The target is a lipoprotein from Sphingobacteriaceae, possibly just one domain of it. Its site is a largely helical surface that mixes hydrophobic and charged side chains, and the binder is a 94-residue helical minibinder.

Target sequence: MLTGTLWSCNNPRHAENKDVSDTSEAKNHQHGQASEKLVLNNGVKWRVDLSTNSNVRNLQEILKKSNNGSGQSLPAYKKTQEDLQHGIDKMIIECKMKGPDHEALHKWLEPLIAQVAELKQASTVPDAASALKAIDAQADLYNQYFEL

Starting binder: QELTKNEEESLEQVLNRLEIAGKLAEELGFNPEEVKKFYSRIAKKIEKKALKLKKVLSELQVQALMIYWDLKESGDVEAFKEELEEFEEFVSSQ

Predicted complex (target, then binder):
């Protein structure tokens, strides 16, 4: 098991710079590590391919429609969850990004996947609304870190 | 004490995502019998531990998708095998 935290201890390169663990051998560079924080590419946004950008815009549109809909019900939240999950799956299938841009996309997408899973498990309107609020915030972060 | 319908569906989706990753691995040359063996073993463990896995359903969803995506990006079937083993260990540790 990568442990209960398949990604938590797989710090990037051998870049542990503690004295005791100065650059301990960095043998393990798991891309998509959820424990690594999303940051800009030296002050510049990461580049995405056309399909990724289009699929993220579709997710944002799904959220906009949900937020503008009248009445928030568990069936409506379930429909929104299904649409978001489909959009995420489609993004992953169509993504052709490689290298550091792709690694950054992983760091952004992993929390989103988890939040959409939380929405799936919600059993009350308040819990679903709270989950959707987190999803909306995470989806908006894309604009700060990524561009075509 | 029981899983809700949504939680059951979440676990089913985890298994489906692993199955899709396995099919990609077979296309990339991984042994089909070994893929079937891994999937069967993991599915059985998930079924037996379903109630304990309730608290980590979101993490299982992330891991299953990342296993597929990492394989799609790298084409590295040995890394895929390692990720499956790590996933199985995570399930076992719950």
């Amino acid at each position: 098991m990568l442990t209960g935290t398949l990604w938590s201890c797989n710090n990037p390169r051998h870049a542990e710079n503690k004295d005791v663990s100065d650059t301990s051998e960095a043998k393990n560079h798991q891309h998509g590590q959820a424990s690594e924080k999303l940051v800009l590419n030296n002050g510049v946004k990461w580049r995405v391919d056309l399909s990724t950008n289009s699929n993220v815009r579709n997710l944002q549109e799904i959220l906009k429609k949900s937020n503008n809909g009248s009445g928030q019900s568990l069936p409506a939240y379930k429909k929104t969850q299904e649409d978001l999950q489909h959009g995420i799956d489609k993004m992953i299938i169509e993504c052709k990004m490689k290298g550091p841009d792709h690694e950054a996309l992983h760091k952004w997408l992993e929390p989103l996947i988890a939040q959409v899973a939380e929405l799936k498990q919600a059993s009350t309107v308040p819990d679903a609304a709270s989950a959707l609020k987190a999803i909306d915030a995470q989806a908006d972060l894309y604009n700060q870190y990524f561009e075509l | 004490q029981e899983l809700t319908k949504n939680e059951e569906e979440s676990l089913e989706q985890v298994l489906n995502r692993l199955e899709i990753a396995g099919k990609l691995a077979e296309e990339l040359g991984f042994n089909p019998e070994e893929v079937k063996k891994f999937y069967s073993r993991i599915a059985k463990k998930i079924e037996k531990k379903a109630l304990k896995l309730k608290k980590v359903l979101s993490e299982l969803q992330v891991q299953a998708l990342m296993i597929y995506w990492d394989l799609k990006e790298s084409g590295d079937v040995e890394a895929f095998k390692e990720e499956l083993e790590e996933f199985e260990e995570f399930v076992s540790s719950q």

At the outset, the binder's second helix lies against target Ile92, His106, Leu109 and Ile113, while its first makes polar contacts with target Lys78, Gln85, Asp89 and Lys120. All structures and outcomes here are computed, not measured. Each step makes substitutions in the baseline, the best binder so far.

True or false: the binder holds the target just as well with Met66 to His and Glu89 to Trp? Met66, in the second helix, rests on target His106 and Glu110; Glu89, in the third, has no steady partner.

False; predicted binding is far worse, and no reliable pose emerges. Histidine may be a poor replacement for methionine's flexible, nonpolar packing, though either substitution could be responsible.

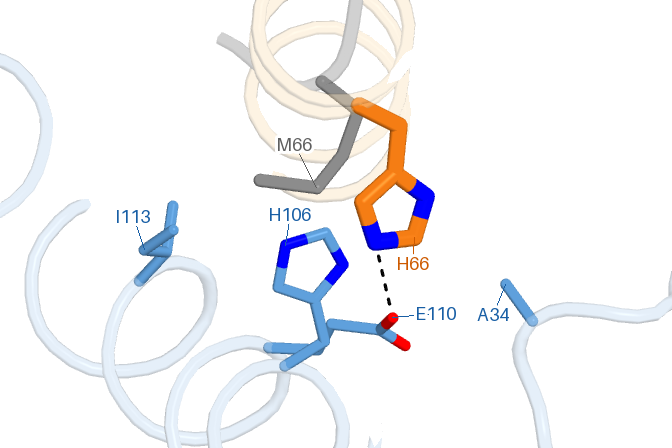
Met66 to His, with the old side chain gray, the new one orange, and target residues including His106 and Glu110 blue. Dashes in these pictures mark polar contacts in a single prediction; the description keeps to bonds found in a majority of the models.

Do Glu8 to Lys and Leu11 to Phe give tighter, looser or unchanged binding? Neither first-helix residue steadily touches the target.

Tighter, by prediction, and this becomes the baseline. Both new side chains meet Trp7 in a target loop, and the pose shifts, giving up salt bridges to target Asp89 and Lys120. An aromatic ring and lysine's long hydrocarbon stem plausibly suit tryptophan's broad face.

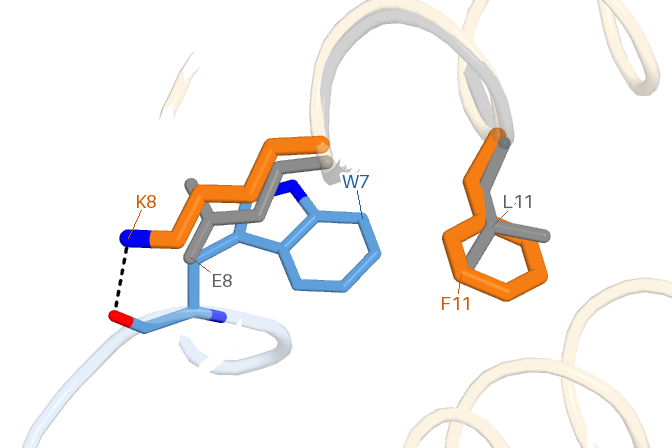
Glu8 to Lys and Leu11 to Phe beside target Trp7, with the old binder laid onto the new pose.

What is the impact of Leu3 to Gly and Ala50 to Leu? Leu3, in a binder loop, leans on target Trp7; Ala50, in the second helix, has no regular contact.

Strongly negative in the prediction, with no dependable pose. Glycine removes a side chain from the tryptophan contact, and the larger leucine might crowd its surroundings.

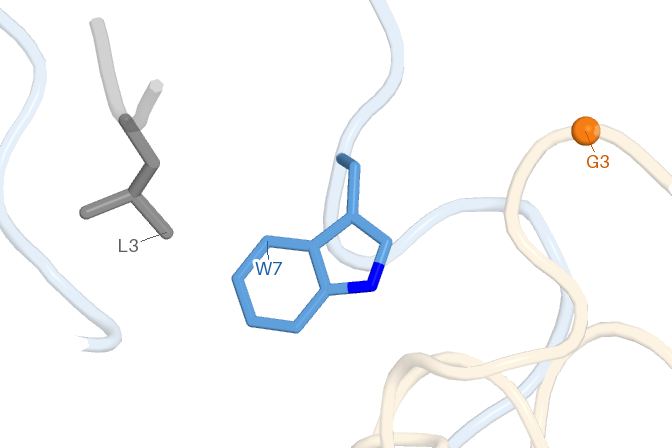
Leu3 to Gly near target Trp7, with the variant laid onto the earlier pose.

Would binding be better or worse after Ser10 to Asp and Lys54 to Ile? Ser10, in the first helix, sits against target Lys120; Lys54, in the second, has no lasting contact.

Far worse, as modelled. Asp10 gains a salt bridge to target Lys120 and a hydrogen bond to Gln121, while Ile54 stays unengaged. However, the pose shifts and binder Glu9 loses its bridge to target Lys78, so the local gain may carry costs elsewhere.

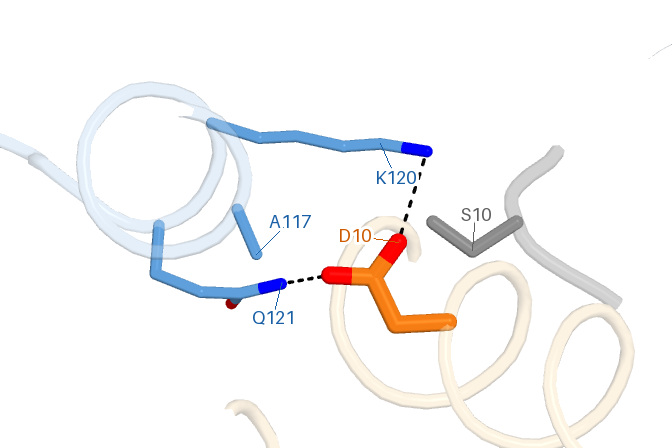
Ser10 to Asp with target Ala117, Lys120 and Gln121.

Does binding rise after Lys8 to Phe and Glu73 to Ser? Lys8 touches target Trp7, and Glu73, late in the second helix, hydrogen-bonds to target His102.

No, it is predicted to fall. Phe8 keeps the tryptophan contact in a shifted pose, but Ser73 only grazes target Lys98 and His102. Serine is probably too short to keep the hydrogen bond, although its effect is not isolated.

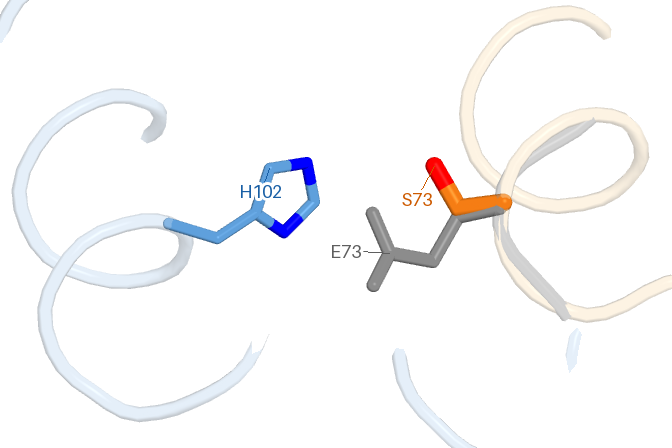
Glu73 to Ser beside target His102, with the old binder laid onto the new pose.

Suppose Met66 to Gln and Glu73 to Lys are introduced: what happens? Met66 covers target His106 and Glu110, and Glu73 bonds to target His102.

Predicted binding weakens greatly, leaving no trustworthy pose. Making a packing residue polar and reversing the charge beside the histidine could each contribute.

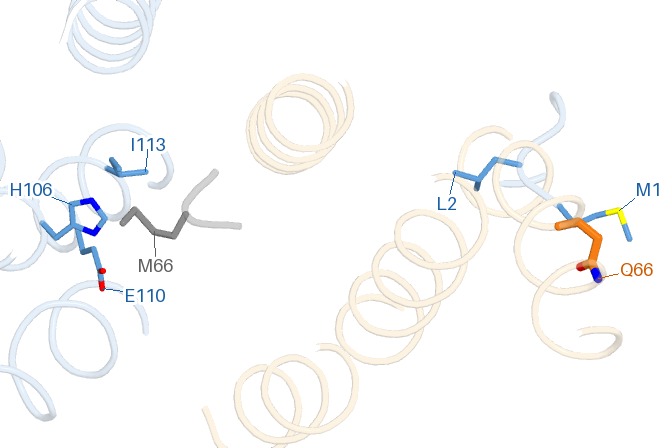
Met66 to Gln near target His106, Glu110 and Ile113, with the variant laid onto the earlier pose.

True or false: binding differs from the baseline with Leu57 to Ile and Trp69 to Met? In the second helix, Leu57 meets target Gln121, while Trp69 nestles among target Ile92, Cys95, His102, Leu105, His106 and Leu109.

True; it is computed to be far weaker, in a different pose. Met69 misses target Cys95 and Leu105, and Ile57 scarcely reaches target Gln121. Methionine probably cannot fill the space that tryptophan's rings occupy.

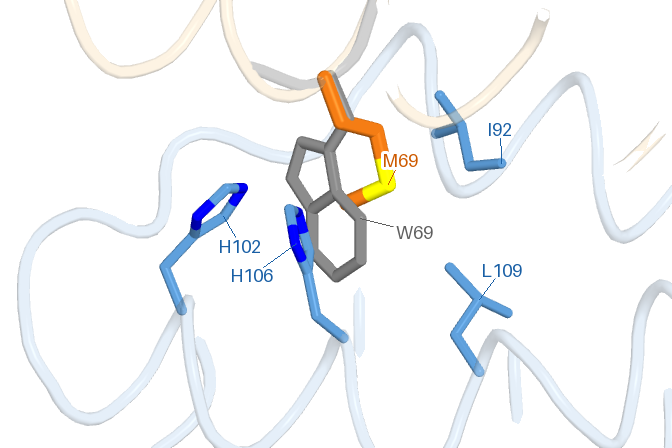
Trp69 to Met among target Ile92, His102, His106 and Leu109, with the old binder laid onto the new pose.

What is the verdict on Glu47 to Pro and Gly75 to Lys: tighter, looser or the same? Glu47, in the second helix, touches target Leu6; Gly75, in a loop, has no steady partner.

Tighter, by prediction, and both substitutions join the baseline. Pro47 contacts target Leu6 and Trp7, while Lys75 stays unengaged. The pose shifts, binder Ser10 hydrogen-bonds to target Gln121, and binder Arg17 regains its bridge to target Asp89. Proline often disrupts helices, but its nonpolar ring may suit this hydrophobic pair.

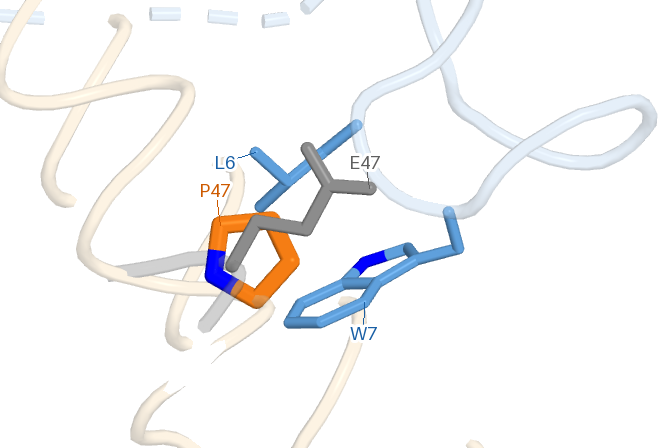
Glu47 to Pro beside target Leu6 and Trp7, with the old binder laid onto the new pose.

How do Gln13 to Tyr and Ser74 to Thr affect binding? Gln13, in the first helix, lies against target Lys120; Ser74, ending the second, has no regular contact.

Negligibly, the prediction suggests, so the baseline stays. Tyr13 hydrogen-bonds to target Gln85 and Asp89, and Thr74 finds no partner. Binder Glu9 loses its bridge to target Lys78, so gains and losses may cancel.

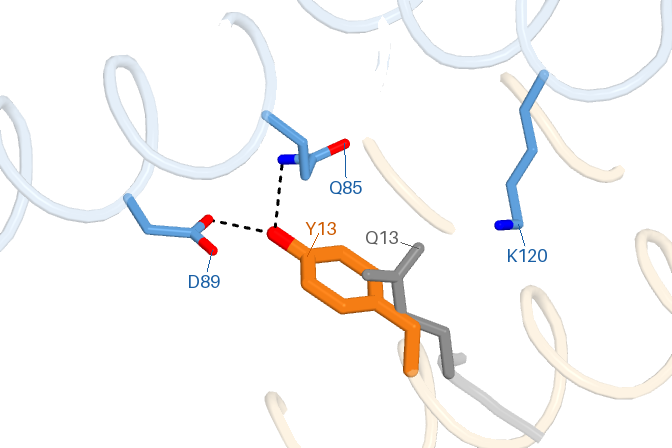
Gln13 to Tyr with target Gln85, Asp89 and Lys120.

Would the binder do better or worse after Glu7 to Met and Gln13 to Ala? In the first helix, Glu7 brushes target Gln121 and Gln13 rests on target Lys120.

Much worse, as computed. Met7 has no steady contact, Ala13 hardly reaches the lysine, and a shift pulls binder Leu3 and Lys8 off target Trp7. Since tyrosine is tolerated, position 13 may need a sizeable side chain, though Met7 could share the blame.

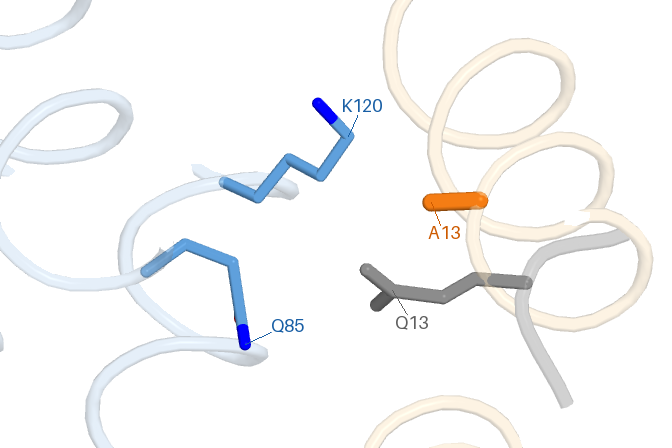
Gln13 to Ala with target Gln85 and Lys120.

Does binding rise with Tyr39 to Lys and Ser58 to His, both in the second helix? Tyr39 has no lasting target contact; Ser58 hydrogen-bonds to the target's Glu118, Gln121 and Ala114 backbone.

No, predicted binding falls steeply, and no credible pose remains. Histidine may be too bulky for serine's close-fitting position, while losing Tyr39 could disturb the binder's own fold.

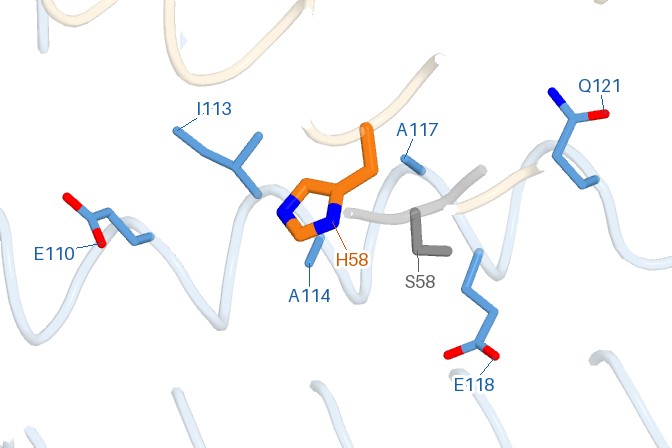
Ser58 to His with target Ala114, Ala117, Glu118 and Gln121.

What would happen with Leu15 to Glu and Leu65 to Tyr? Leu15, in the first helix, touches target Leu6; Leu65, in the second, sits on target Ile92 and Ile113.

Binding is expected to weaken greatly. Glu15 loses the leucine, and the shifted binder sheds contacts with target Trp7. Tyr65 keeps both isoleucines and adds hydrogen bonds to target Gln85 and Asp89, but these apparently cannot offset the lost hydrophobic packing.

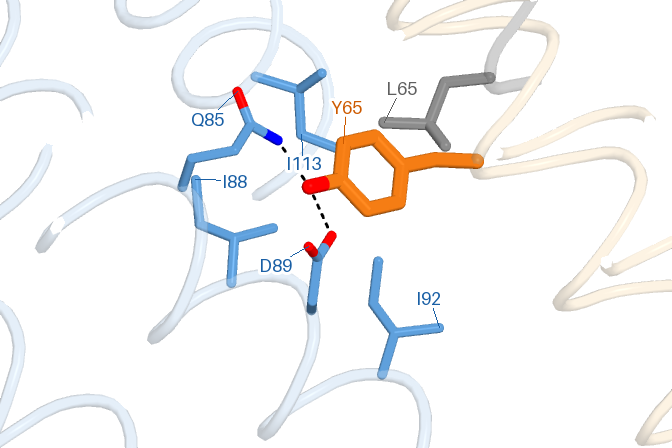
Leu65 to Tyr among target Gln85, Ile88, Asp89, Ile92 and Ile113.

True or false: binding matches the baseline after Glu12 to Gln and Trp69 to Met? Glu12, in the first helix, touches target Leu6 and hydrogen-bonds to target Trp7; Trp69 fills the pocket around target Leu105.

False; modelled binding is far poorer. The pose shifts, Gln12 only skims target Thr5 and Leu6, and Met69 loses target Cys95, His102 and Leu105. This again suggests an underfilled pocket, though Met69 is not tested alone.

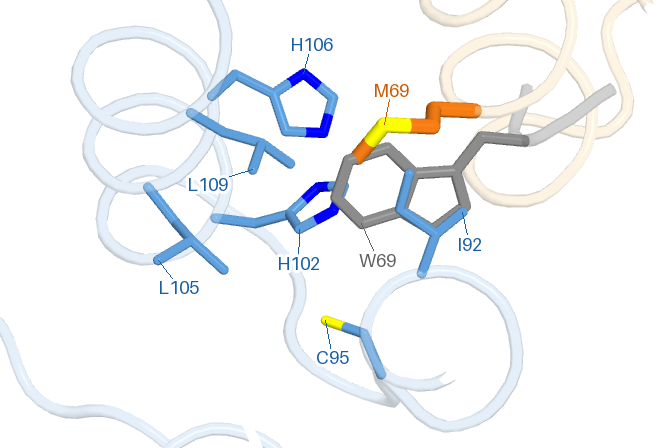
Trp69 to Met among target Ile92, Cys95, His102, Leu105, His106 and Leu109.

Is binding tighter, looser or the same with Leu15 to Arg and Glu85 to Ser? Leu15 meets target Leu6; Glu85, in the binder's third helix, has no steady partner.

Looser, by prediction. Neither new residue holds a contact, and binder Leu3 and Lys8 slip off target Trp7. A charged side chain probably makes a poor neighbour for the target's leucine.

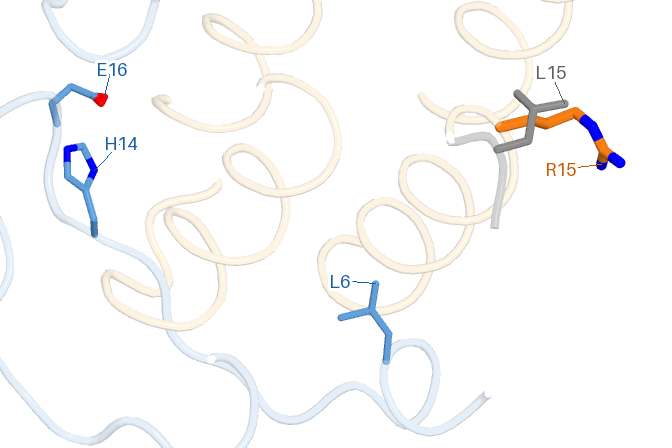
Leu15 to Arg with target Leu6, His14 and Glu16.

What is the impact of pairing Leu15 to Arg with Asn16 to Tyr? Leu15 rests on target Leu6, while its neighbour Asn16 has no regular contact.

Negative, as modelled. Arg15 again loses the leucine in a shifted pose, and Tyr16 merely brushes target Asp89 and Ile93. Setbacks with either charge suggest that position 15 prefers a hydrophobic residue.

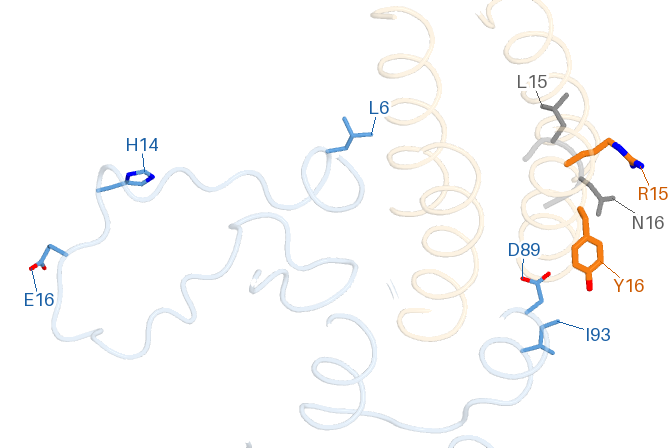
Leu15 to Arg and Asn16 to Tyr with target Leu6, Asp89 and Ile93.

Is binding better or worse after Leu65 to Glu and Lys72 to Tyr? Leu65 covers target Ile92 and Ile113; Lys72, further along the helix, touches target Ile93 and hydrogen-bonds to the target's Cys95 backbone.

Far worse, in the prediction. Glu65 bonds to target Gln85 but loses Ile92 and sits near the target's negative Asp89, while Tyr72 keeps its packing without the backbone bond. Charge repulsion and the lost contacts may all matter.

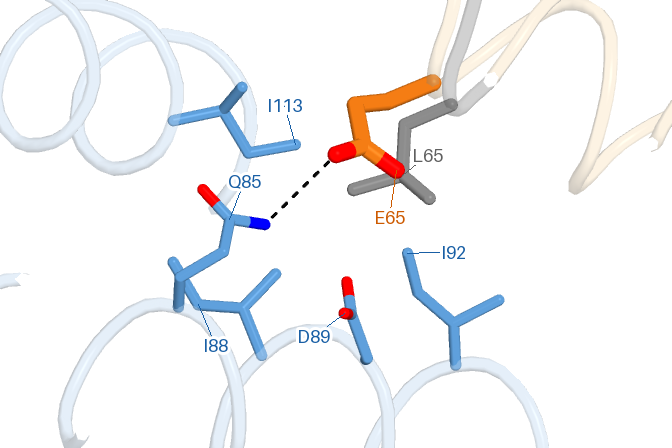
Leu65 to Glu among target Gln85, Asp89, Ile92 and Ile113.

Does binding rise after Leu65 to Tyr and Glu86 to Asn? Leu65 lies on target Ile92 and Ile113; Glu86, in the third helix, just grazes target His29.

No, computed binding falls. Tyr65 adds target Ile88 and a hydrogen bond to Asp89, and binder Asn86 skims target Lys27 and Asn28. These contacts do not readily explain the decline, though the larger ring may cause the accompanying shift in pose.

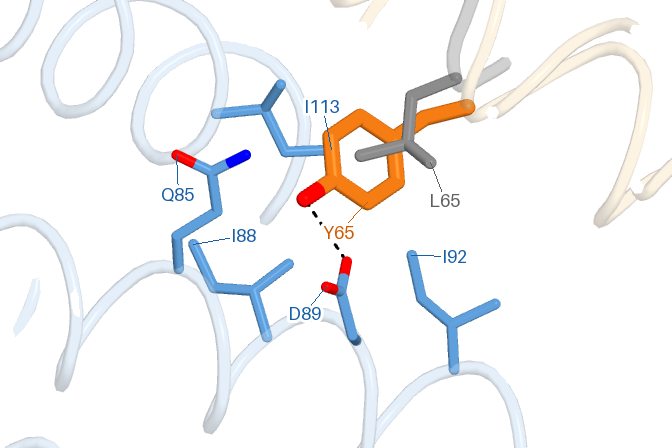
Leu65 to Tyr beside target Ile88, Asp89, Ile92 and Ile113.

Suppose Glu12 to Met and Asp70 to Arg are introduced: what follows? Glu12 touches target Leu6 and bonds to Trp7; Asp70, in the binder's second helix, scarcely reaches target His106.

Predicted binding weakens greatly. Arg70 forms a salt bridge with target Glu110, but Met12 only brushes the tryptophan, and the shifted pose breaks binder Arg17's bridge to target Asp89. The lost hydrogen bond at position 12 may help position the target's loop.

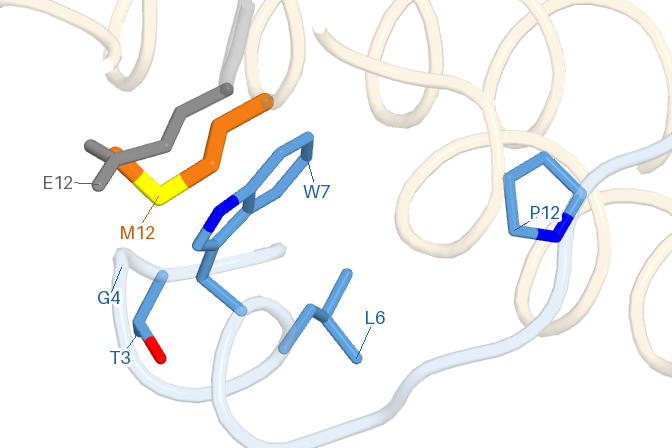
Glu12 to Met with target residues including Leu6 and Trp7.

The best design overall carries Glu8 to Lys, Leu11 to Phe, Glu47 to Pro and Gly75 to Lys. It is predicted to bind far better than the start, with a confidently modelled interface.

Final binder: QELTKNEKESFEQVLNRLEIAGKLAEELGFNPEEVKKFYSRIAKKIPKKALKLKKVLSELQVQALMIYWDLKESKDVEAFKEELEEFEEFVSSQ

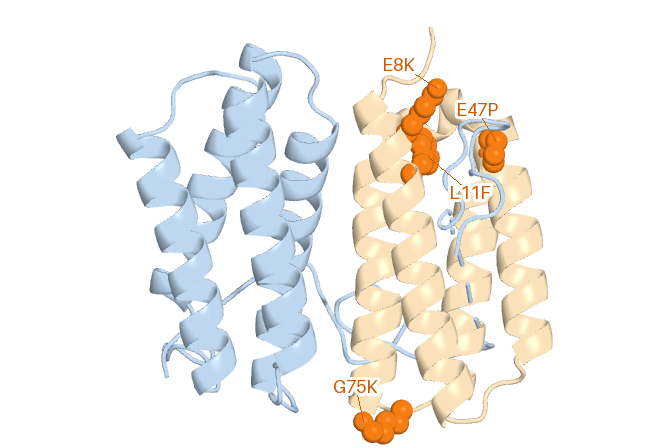
The final complex, with the target pale blue, the binder pale orange and side chains that differ from the start as orange spheres.

What does this target want from a binder? Every step pairs two substitutions, so individual roles are inferences. Along the binder's second helix, the predictions favor a large aromatic at Trp69, nonpolar packing at Leu65 and Met66, a small hydrogen-bonding residue at Ser58, and long polar side chains at Lys72 and Glu73 that reach target Cys95 and His102.

They also favor surrounding target Leu6 and Trp7, where both improving steps add contacts. Binder Leu3, Lys8, Phe11, Leu15 and Pro47 supply the packing, and Glu12 a hydrogen bond. Elsewhere on the first helix, they favor serine at position 10, a sizeable side chain at 13, and Arg17 facing target Asp89.

The predictions disfavor charge at binder position 15, glutamate or tyrosine at 65, bulk at 58 and a smaller residue at 69. A new salt bridge or hydrogen bond seems a poor trade when it displaces established contacts.